The starting design was a 92-residue minibinder that lay with its second helix across a largely helical face of its target, a HEPN domain-containing protein. All structures were computed, and effects on binding were inferred from the modelled interfaces rather than measured.

Target sequence: MKESEDAFAHGHLGNSVNRSYYAMFTAARALLALKEKDSSKHSGVIALFNQYIVKVGLLPREFSKFLRDAKRLRENSDYGDFVEITKEDAQVQLEDAKKFVEEAGKTLQKMIENPQ

Starting binder sequence: SKDEVEALKEKIFKMAGDAKRRLAKIIKDLPSGPEGDAWRAAETPMVIAIDYFVRRVKKMNTLEDLEKDERVLKGAEESIKALNDEMKEMNQ

Backbone model:
Amino acid sequence: MKESEDAFAHGHLGNSVNRSYYAMFTAARALLALKEKDSSKHSGVIALFNQYIVKVGLLPREFSKFLRDAKRLRENSDYGDFVEITKEDAQVQLEDAKKFVEEAGKTLQKMIENPQ
Amino acid sequence: SKDEVEALKEKIFKMAGDAKRRLAKIIKDLPSGPEGDAWRAAETPMVIAIDYFVRRVKKMNTLEDLEKDERVLKGAEESIKALNDEMKEMNQ
């Protein structure tokens, strides 16, 4: 009984981290679509996001870090995670994702009003 | 040809509408609380991008405009398809 509850709790935190990553990744792809950039690989999307969104000043540099950290946490869960994911870590990721997506939406509006 | 351009426009408009309807359904089915919040927040940039590309394609009403902006139209179609594919992954 307790072991099942512990496994459920650990699975819950993993799902939360995955959802936070997907939210940020999807928002990044929306921004890149307006730049006519795309990649079939997650690492390619993140590199293009840094190059065409962050480095040109459309979003703060910390957002590139948010994406890279979230991708690494998701990848670690793929083959026997050696990194402990705490409730606090998942909560920080969720807050970062909400901030990322909100600012991405504002930036999309600016890009639409001032296309390059 | 004119017929081919209008057929492509109709295809893009249908895809955009289907994507927005799927977004609305996904949002409706999300659980309450923090886990659903990130997905709800992600709806805004996805809808903005979809609406932007529809507006661009809608303005391409003449063959001359489309010939000048053919790359843009193709880019709009690819972006809407990419967003649609991301929503399918989220739904699974």

Near one end of that helix, Glu35 hydrogen-bonded to target His12 and rested against target Ser16, while binder Trp39 lay on target Arg19. In the middle, binder Ala42, Pro45 and Met46 covered target Ala23, Thr26, Ala27 and Val101. Farther along, binder Ile48, Tyr52 and Phe53 met target Ala33, Leu34, Leu108, Gln109 and Ile112. Every substitution was made in the binder, each time on the best design so far.

The first step, V72G, removed a third-helix side chain that grazed target Glu36. It appeared to have no effect on predicted binding, and the starting design was retained. Gly72 only brushed target Ala33, and the valine had probably contributed little in this pose.

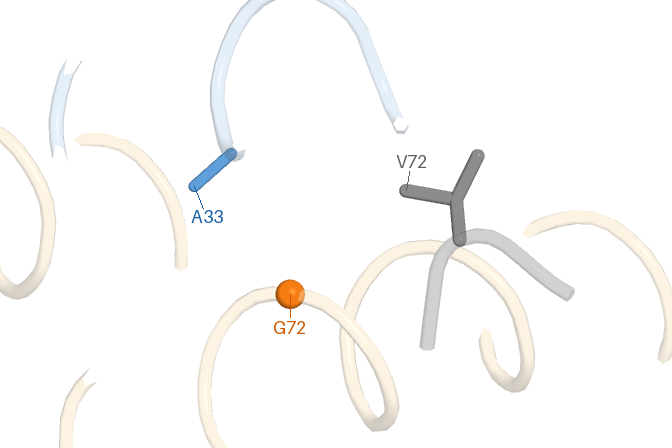
V72G near target Ala33, with the old binder laid onto the new pose; in close-ups the old side chain is gray, the new one orange and target residues blue. In every panel, a dashed line is a polar contact in that particular model; only those that persist from model to model count as bonds in the text.

E35D+A42K altered two second-helix residues, the glutamate on target His12 and Ser16 and the alanine on target Ala23 and Val101. The variant's predicted grip loosened greatly, and it was discarded. It could not be placed reliably on the target, so its contacts were unknown. A long, charged lysine would plausibly fit poorly in the alanine's small nonpolar site, although this step did not separate the two substitutions.

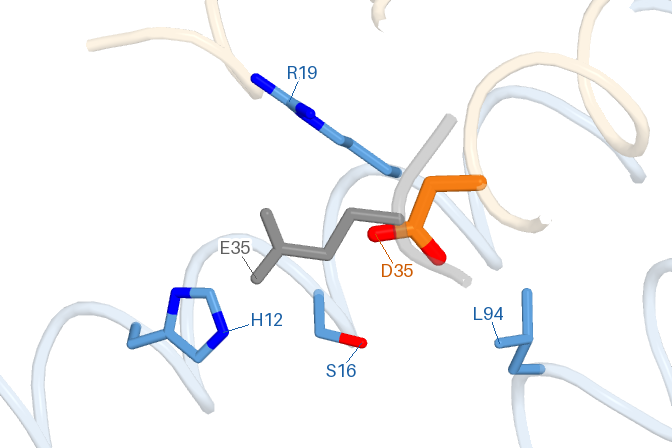
E35D with target His12, Ser16, Arg19 and Leu94, the variant laid onto the earlier design's pose.

A38G+E89Q changed a second-helix alanine at the margin of target Ala23, Leu94 and Lys98, and a third-helix glutamate with no persistent partner. Binding afterwards was predicted to be weaker, and the pair was dropped. No dependable pose emerged to explain this. Glycine can destabilize a helix, but the lost charge might equally have mattered.

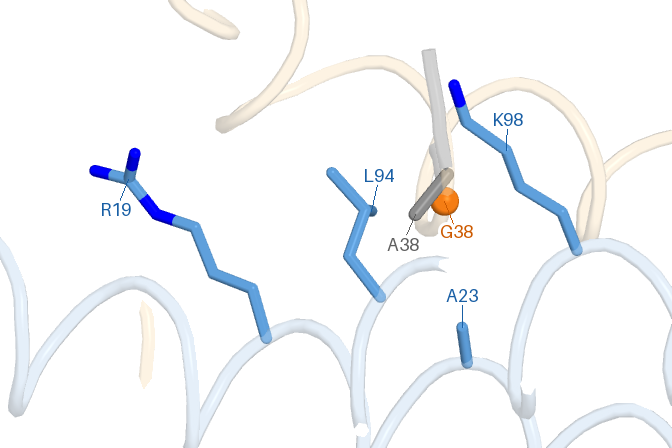
A38G with target Arg19, Ala23, Leu94 and Lys98.

P45L+R71K replaced the second-helix proline resting on target Ala27 and Val101, along with a third-helix arginine that made no lasting contact. The modelled association was strongly favored over that of the starting design, and this variant became the best design so far. Leu45 packed against target Ala104, Gly105 and Leu108, while Lys71 remained unengaged. Binder Glu35 gained a hydrogen bond to target Ser16, and binder Trp39 reached target Tyr22. Leucine probably filled a hydrophobic hollow while relieving the strain that proline places on a helix, though it was not tested alone.

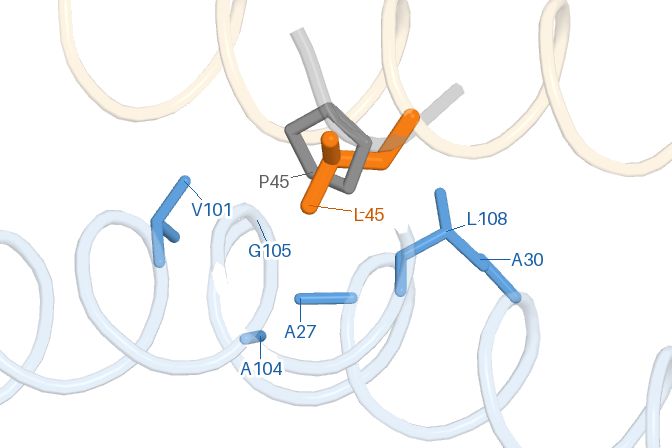
P45L with target Ala27, Val101, Ala104, Gly105 and Leu108.

K68L+D69E involved two third-helix neighbors of target Glu36: the lysine formed a salt bridge with it, and the aspartate held a like charge nearby. The pair was likely a wash for predicted binding and was not kept. Leu68 gave up the bridge and Glu69 preserved the repulsion, which suggested that this bridge was dispensable.

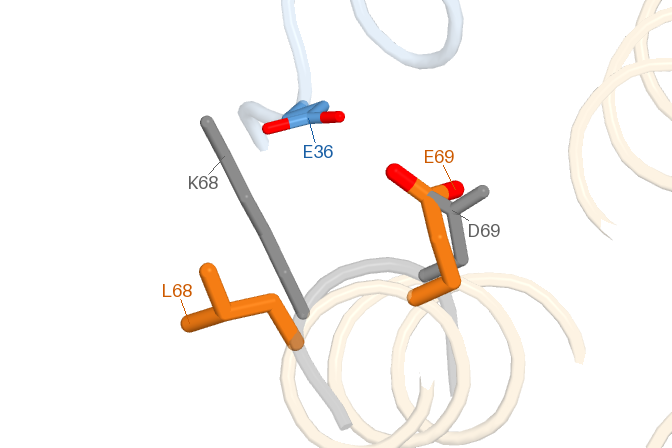
K68L+D69E around target Glu36, with the old binder laid onto the new pose.

F53W enlarged a second-helix ring that by then only skimmed target Ala33. The change seemed to hurt binding in the model, so phenylalanine stayed. Trp53 sat more fully on Ala33, but binder Val72 lost its contact with target Glu36. The indole may have been too bulky to let the surrounding surfaces meet.

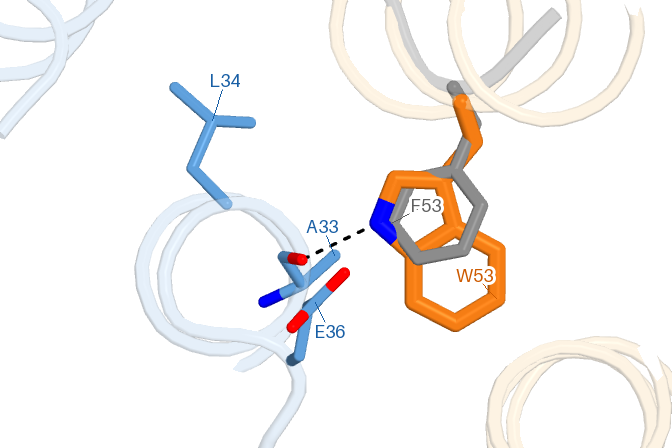
F53W with target Ala33, Leu34 and Glu36.

R56K+D69A exchanged a second-helix arginine that lay against target Glu36 in a salt bridge, and removed the binder's nearby aspartate. It appeared to leave predicted binding unchanged and was set aside. Lys56 kept the bridge, Ala69 had no regular contact, and binder Lys68 lost its own bridge to Glu36. Any relief from repulsion may have been offset by the contacts given up.

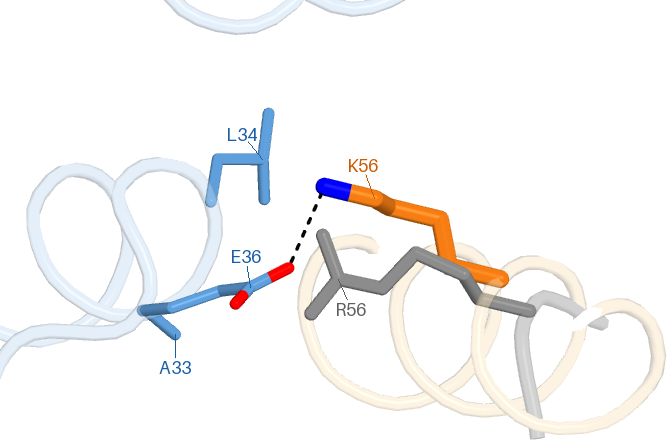
R56K with target Ala33, Leu34 and Glu36.

D69V replaced that same aspartate beside target Glu36, this time alone. The variant's computed grip tightened, and it was carried forward. Val69 made no consistent contact itself, but binder Glu43 gained a hydrogen bond to target Thr26 and binder Phe53 reached target Leu34, while the Lys68 bridge was again lost. Removing the like charge probably helped. Since alanine had brought no gain alongside R56K, either valine's extra bulk also mattered or R56K had masked the benefit.

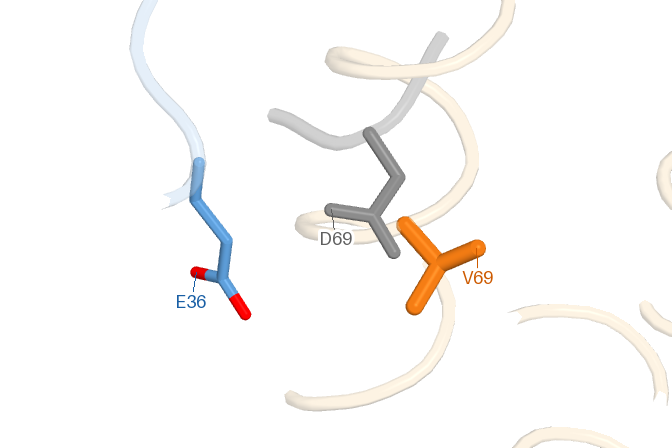
D69V beside target Glu36.

P34V+S79W changed a second-helix proline on target Leu94 and a third-helix serine hydrogen-bonded to target Arg29. Predicted binding was about the same, and neither substitution was retained. Val34 touched target Leu94 and Lys98, while Trp79 spread over target Tyr22, Phe25, Thr26, Arg29 and His42 and hydrogen-bonded to Thr26. The contacts did not explain why so much added packing brought no benefit.

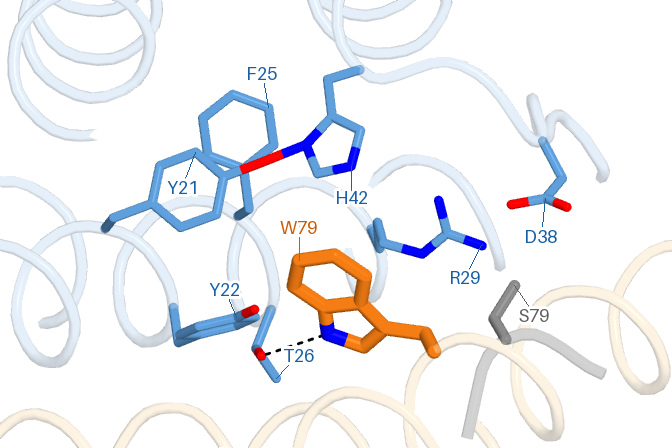
S79W with target Tyr22, Phe25, Thr26, Arg29 and His42.

F53L shrank the second-helix side chain then touching target Ala33, Leu34 and Glu36. For this binder, the predicted association was favored over the best design so far, and the leucine was adopted. Leu53 contacted only Ala33. Together with the tryptophan result, this suggested a confined site where a compact hydrophobic group fitted better than an aromatic ring.

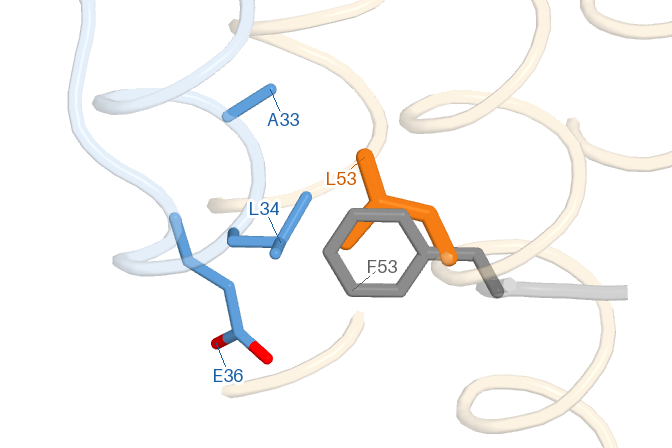
F53L with target Ala33, Leu34 and Glu36.

P34Q+E35Y replaced the proline on target Leu94 and the adjacent glutamate, which hydrogen-bonded to target Ser16 and lay against target Arg19 and Leu94. By prediction it was likely neutral, and it was not taken further. Gln34 added a hydrogen bond to target Lys98, and Tyr35 reproduced the glutamate's contacts, so a negative charge did not seem essential there.

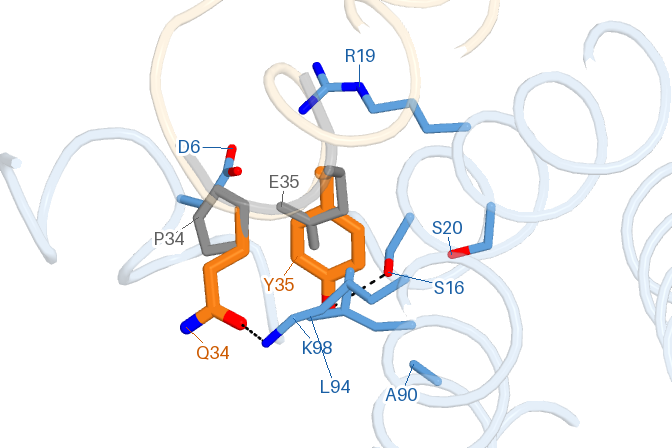
P34Q+E35Y with target Ser16, Arg19, Leu94 and Lys98.

A42G+A76P altered the alanine nestled among target Ala23, Thr26, Ala27 and Val101, and a third-helix alanine just reaching target Arg29. The change seemed to do nothing to modelled binding, and both alanines stayed. Gly42 kept only faint contact with the same residues, and Pro76 had no stable partner. Both residues usually weaken helices, and small shifts in third-helix packing did not clearly account for this tolerance.

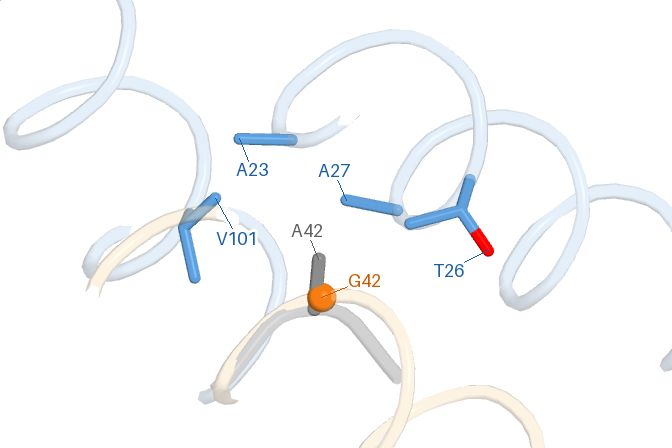
A42G with target Ala23, Thr26, Ala27 and Val101.

A38G was then made alone, removing a methyl group in glancing contact with target Ala23, Lys98 and Val101. It appeared not to affect computed binding and was left out. Gly38 still brushed Ala23 and Val101. This cast suspicion on E89Q for the earlier decline, although the binder had changed in the meantime.

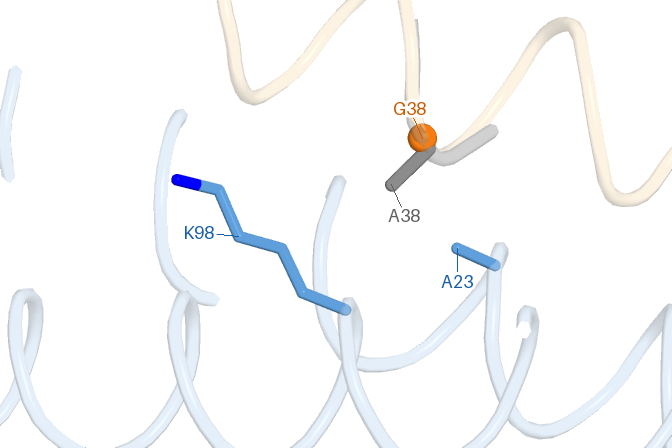
A38G with target Ala23 and Lys98.

W39L+E86L replaced the second-helix tryptophan on target Arg19, Tyr22 and Ala23, and a third-helix glutamate that touched Tyr22 and formed a salt bridge with target Arg74. Binding was predicted to be stronger, and both leucines were carried forward. Leu39 kept the tryptophan's partners, and Leu86 lay against target Asn18 and Tyr22. Binder Ala82 also reached Tyr22, and binder Glu78 gained a salt bridge with target Arg29. The leucines may have let both helices settle around the tyrosine, but neither could be credited separately.

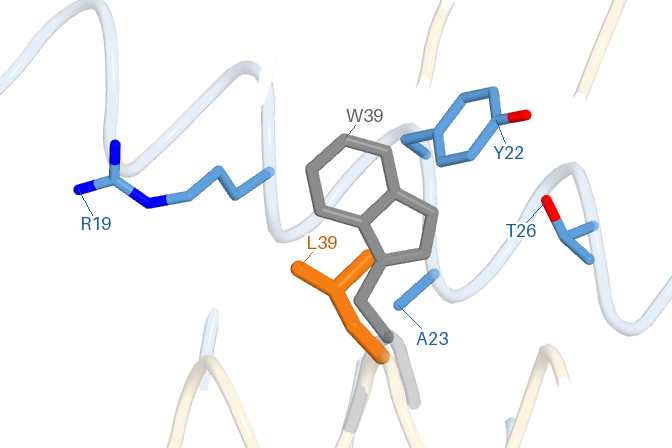
W39L with target Arg19, Tyr22, Ala23 and Thr26.

P34E+M60Y changed the proline on target Leu94 and a loop methionine at the fringe of target Glu36. The computed association was on par with the best design so far, which was kept. Glu34 formed a salt bridge with target Lys98 but also approached target Glu95, so attraction and repulsion may have cancelled. Tyr60 hydrogen-bonded to Glu36 without evident benefit.

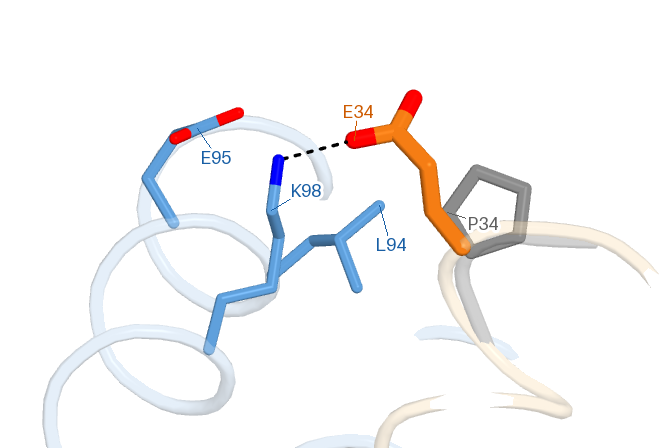
P34E with target Leu94, Glu95 and Lys98.

K71W+E78Q altered two third-helix residues: the lysine, by now hydrogen-bonded to the backbone of target Asp38, and the glutamate paired with target Arg29. It was likely a wash in the model and was not adopted. Trp71 preserved the hydrogen bond and extended over target Ser39 and Ser40, whereas Gln78 lost the salt bridge. Extra packing on this target loop may merely have balanced that loss.

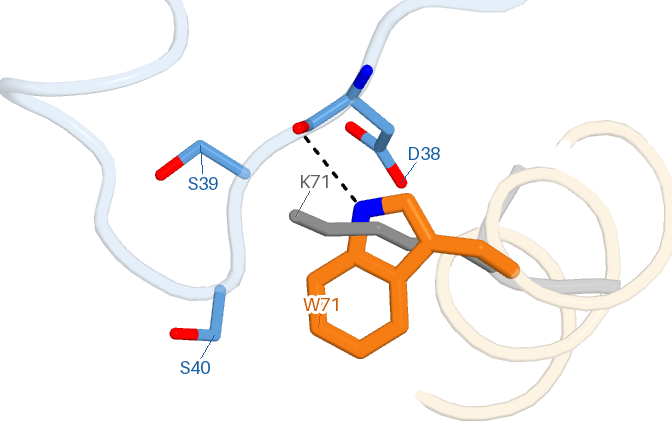
K71W with target Asp38, Ser39 and Ser40.

E35D+A82T shortened the glutamate engaging target Ser16, Arg19 and Leu94, and enlarged the third-helix alanine on target Tyr22. The predicted grip neither tightened nor loosened, and the pair was passed over. Asp35 kept the hydrogen bond to Ser16 and the salt bridge with Arg19, and Thr82 stayed on Tyr22. Tolerance of aspartate here made A42K the likelier cause of the large decline in the second step, albeit on a different background.

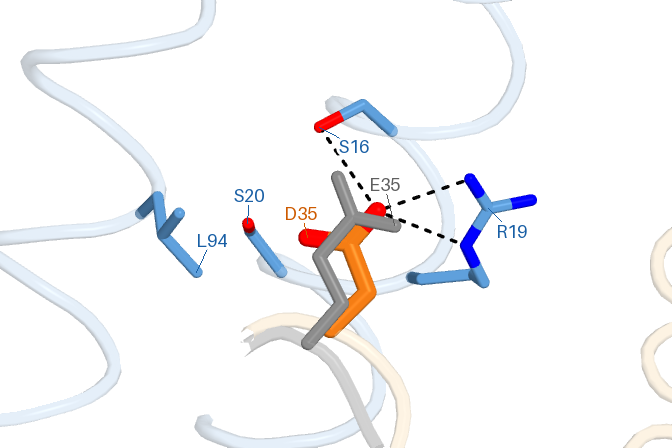
E35D with target Ser16, Arg19, Ser20 and Leu94.

K71F+L86W put aromatic rings in place of the lysine on target Asp38 and the leucine on target Asn18 and Tyr22. The change seemed to make no difference to predicted binding and was not kept. Phe71 touched Asp38 without the hydrogen bond. Trp86 lay on target Asn15, Asn18 and Arg19, while binder Leu39 lost Arg19, suggesting that contacts had simply been redistributed.

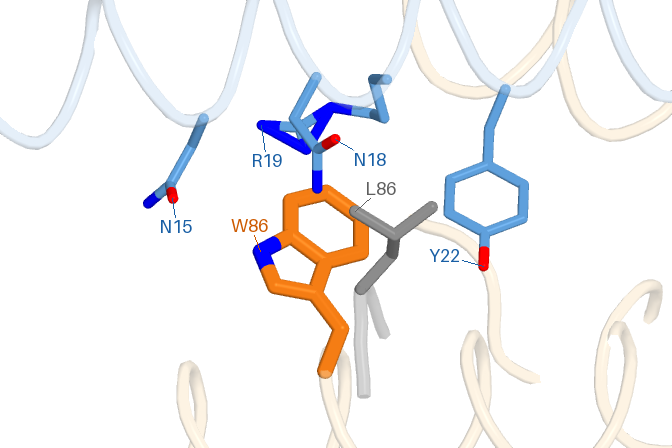
L86W with target Asn15, Asn18, Arg19 and Tyr22.

The best design overall therefore carried W39L+P45L+F53L+D69V+R71K+E86L. Its interface was modelled with confidence, and it was predicted to bind far better than the starting design.

Final binder sequence: SKDEVEALKEKIFKMAGDAKRRLAKIIKDLPSGPEGDALRAAETLMVIAIDYLVRRVKKMNTLEDLEKVEKVLKGAEESIKALNDLMKEMNQ

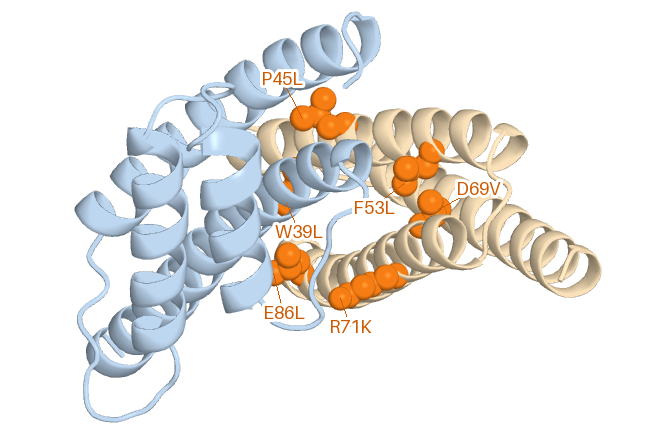
The whole final complex, with the target pale blue, the binder pale orange and side chains that differ from the start as orange spheres.

Taken together, the predictions favored a binder whose second helix presented a stripe of mostly modest-sized hydrophobic side chains. Binder Leu45, part of the largest gain, sat on target Ala104, Gly105 and Leu108, and binder Leu53 fitted against target Ala33. Binder Ala42, Met46, Ile48, Ala49 and Tyr52 completed the stripe, while leucines at binder positions 39 and 86 together flanked target Tyr22. Around this core, binder Glu35 met target Ser16 and Arg19, binder Arg56 paired with target Glu36, and binder Glu78 and Ser79 engaged target Arg29, though each of these polar positions tolerated replacement. Near target Glu36, valine was preferred to an acid at binder position 69.

The predictions argued against an aromatic ring at binder position 53 and, less directly, against proline at 45 or a long, charged residue at 42. Additional rings, hydrogen bonds and salt bridges around the periphery brought no clear gain, and modelled binding appeared to depend more on the fit of the hydrophobic core than on the accumulation of contacts.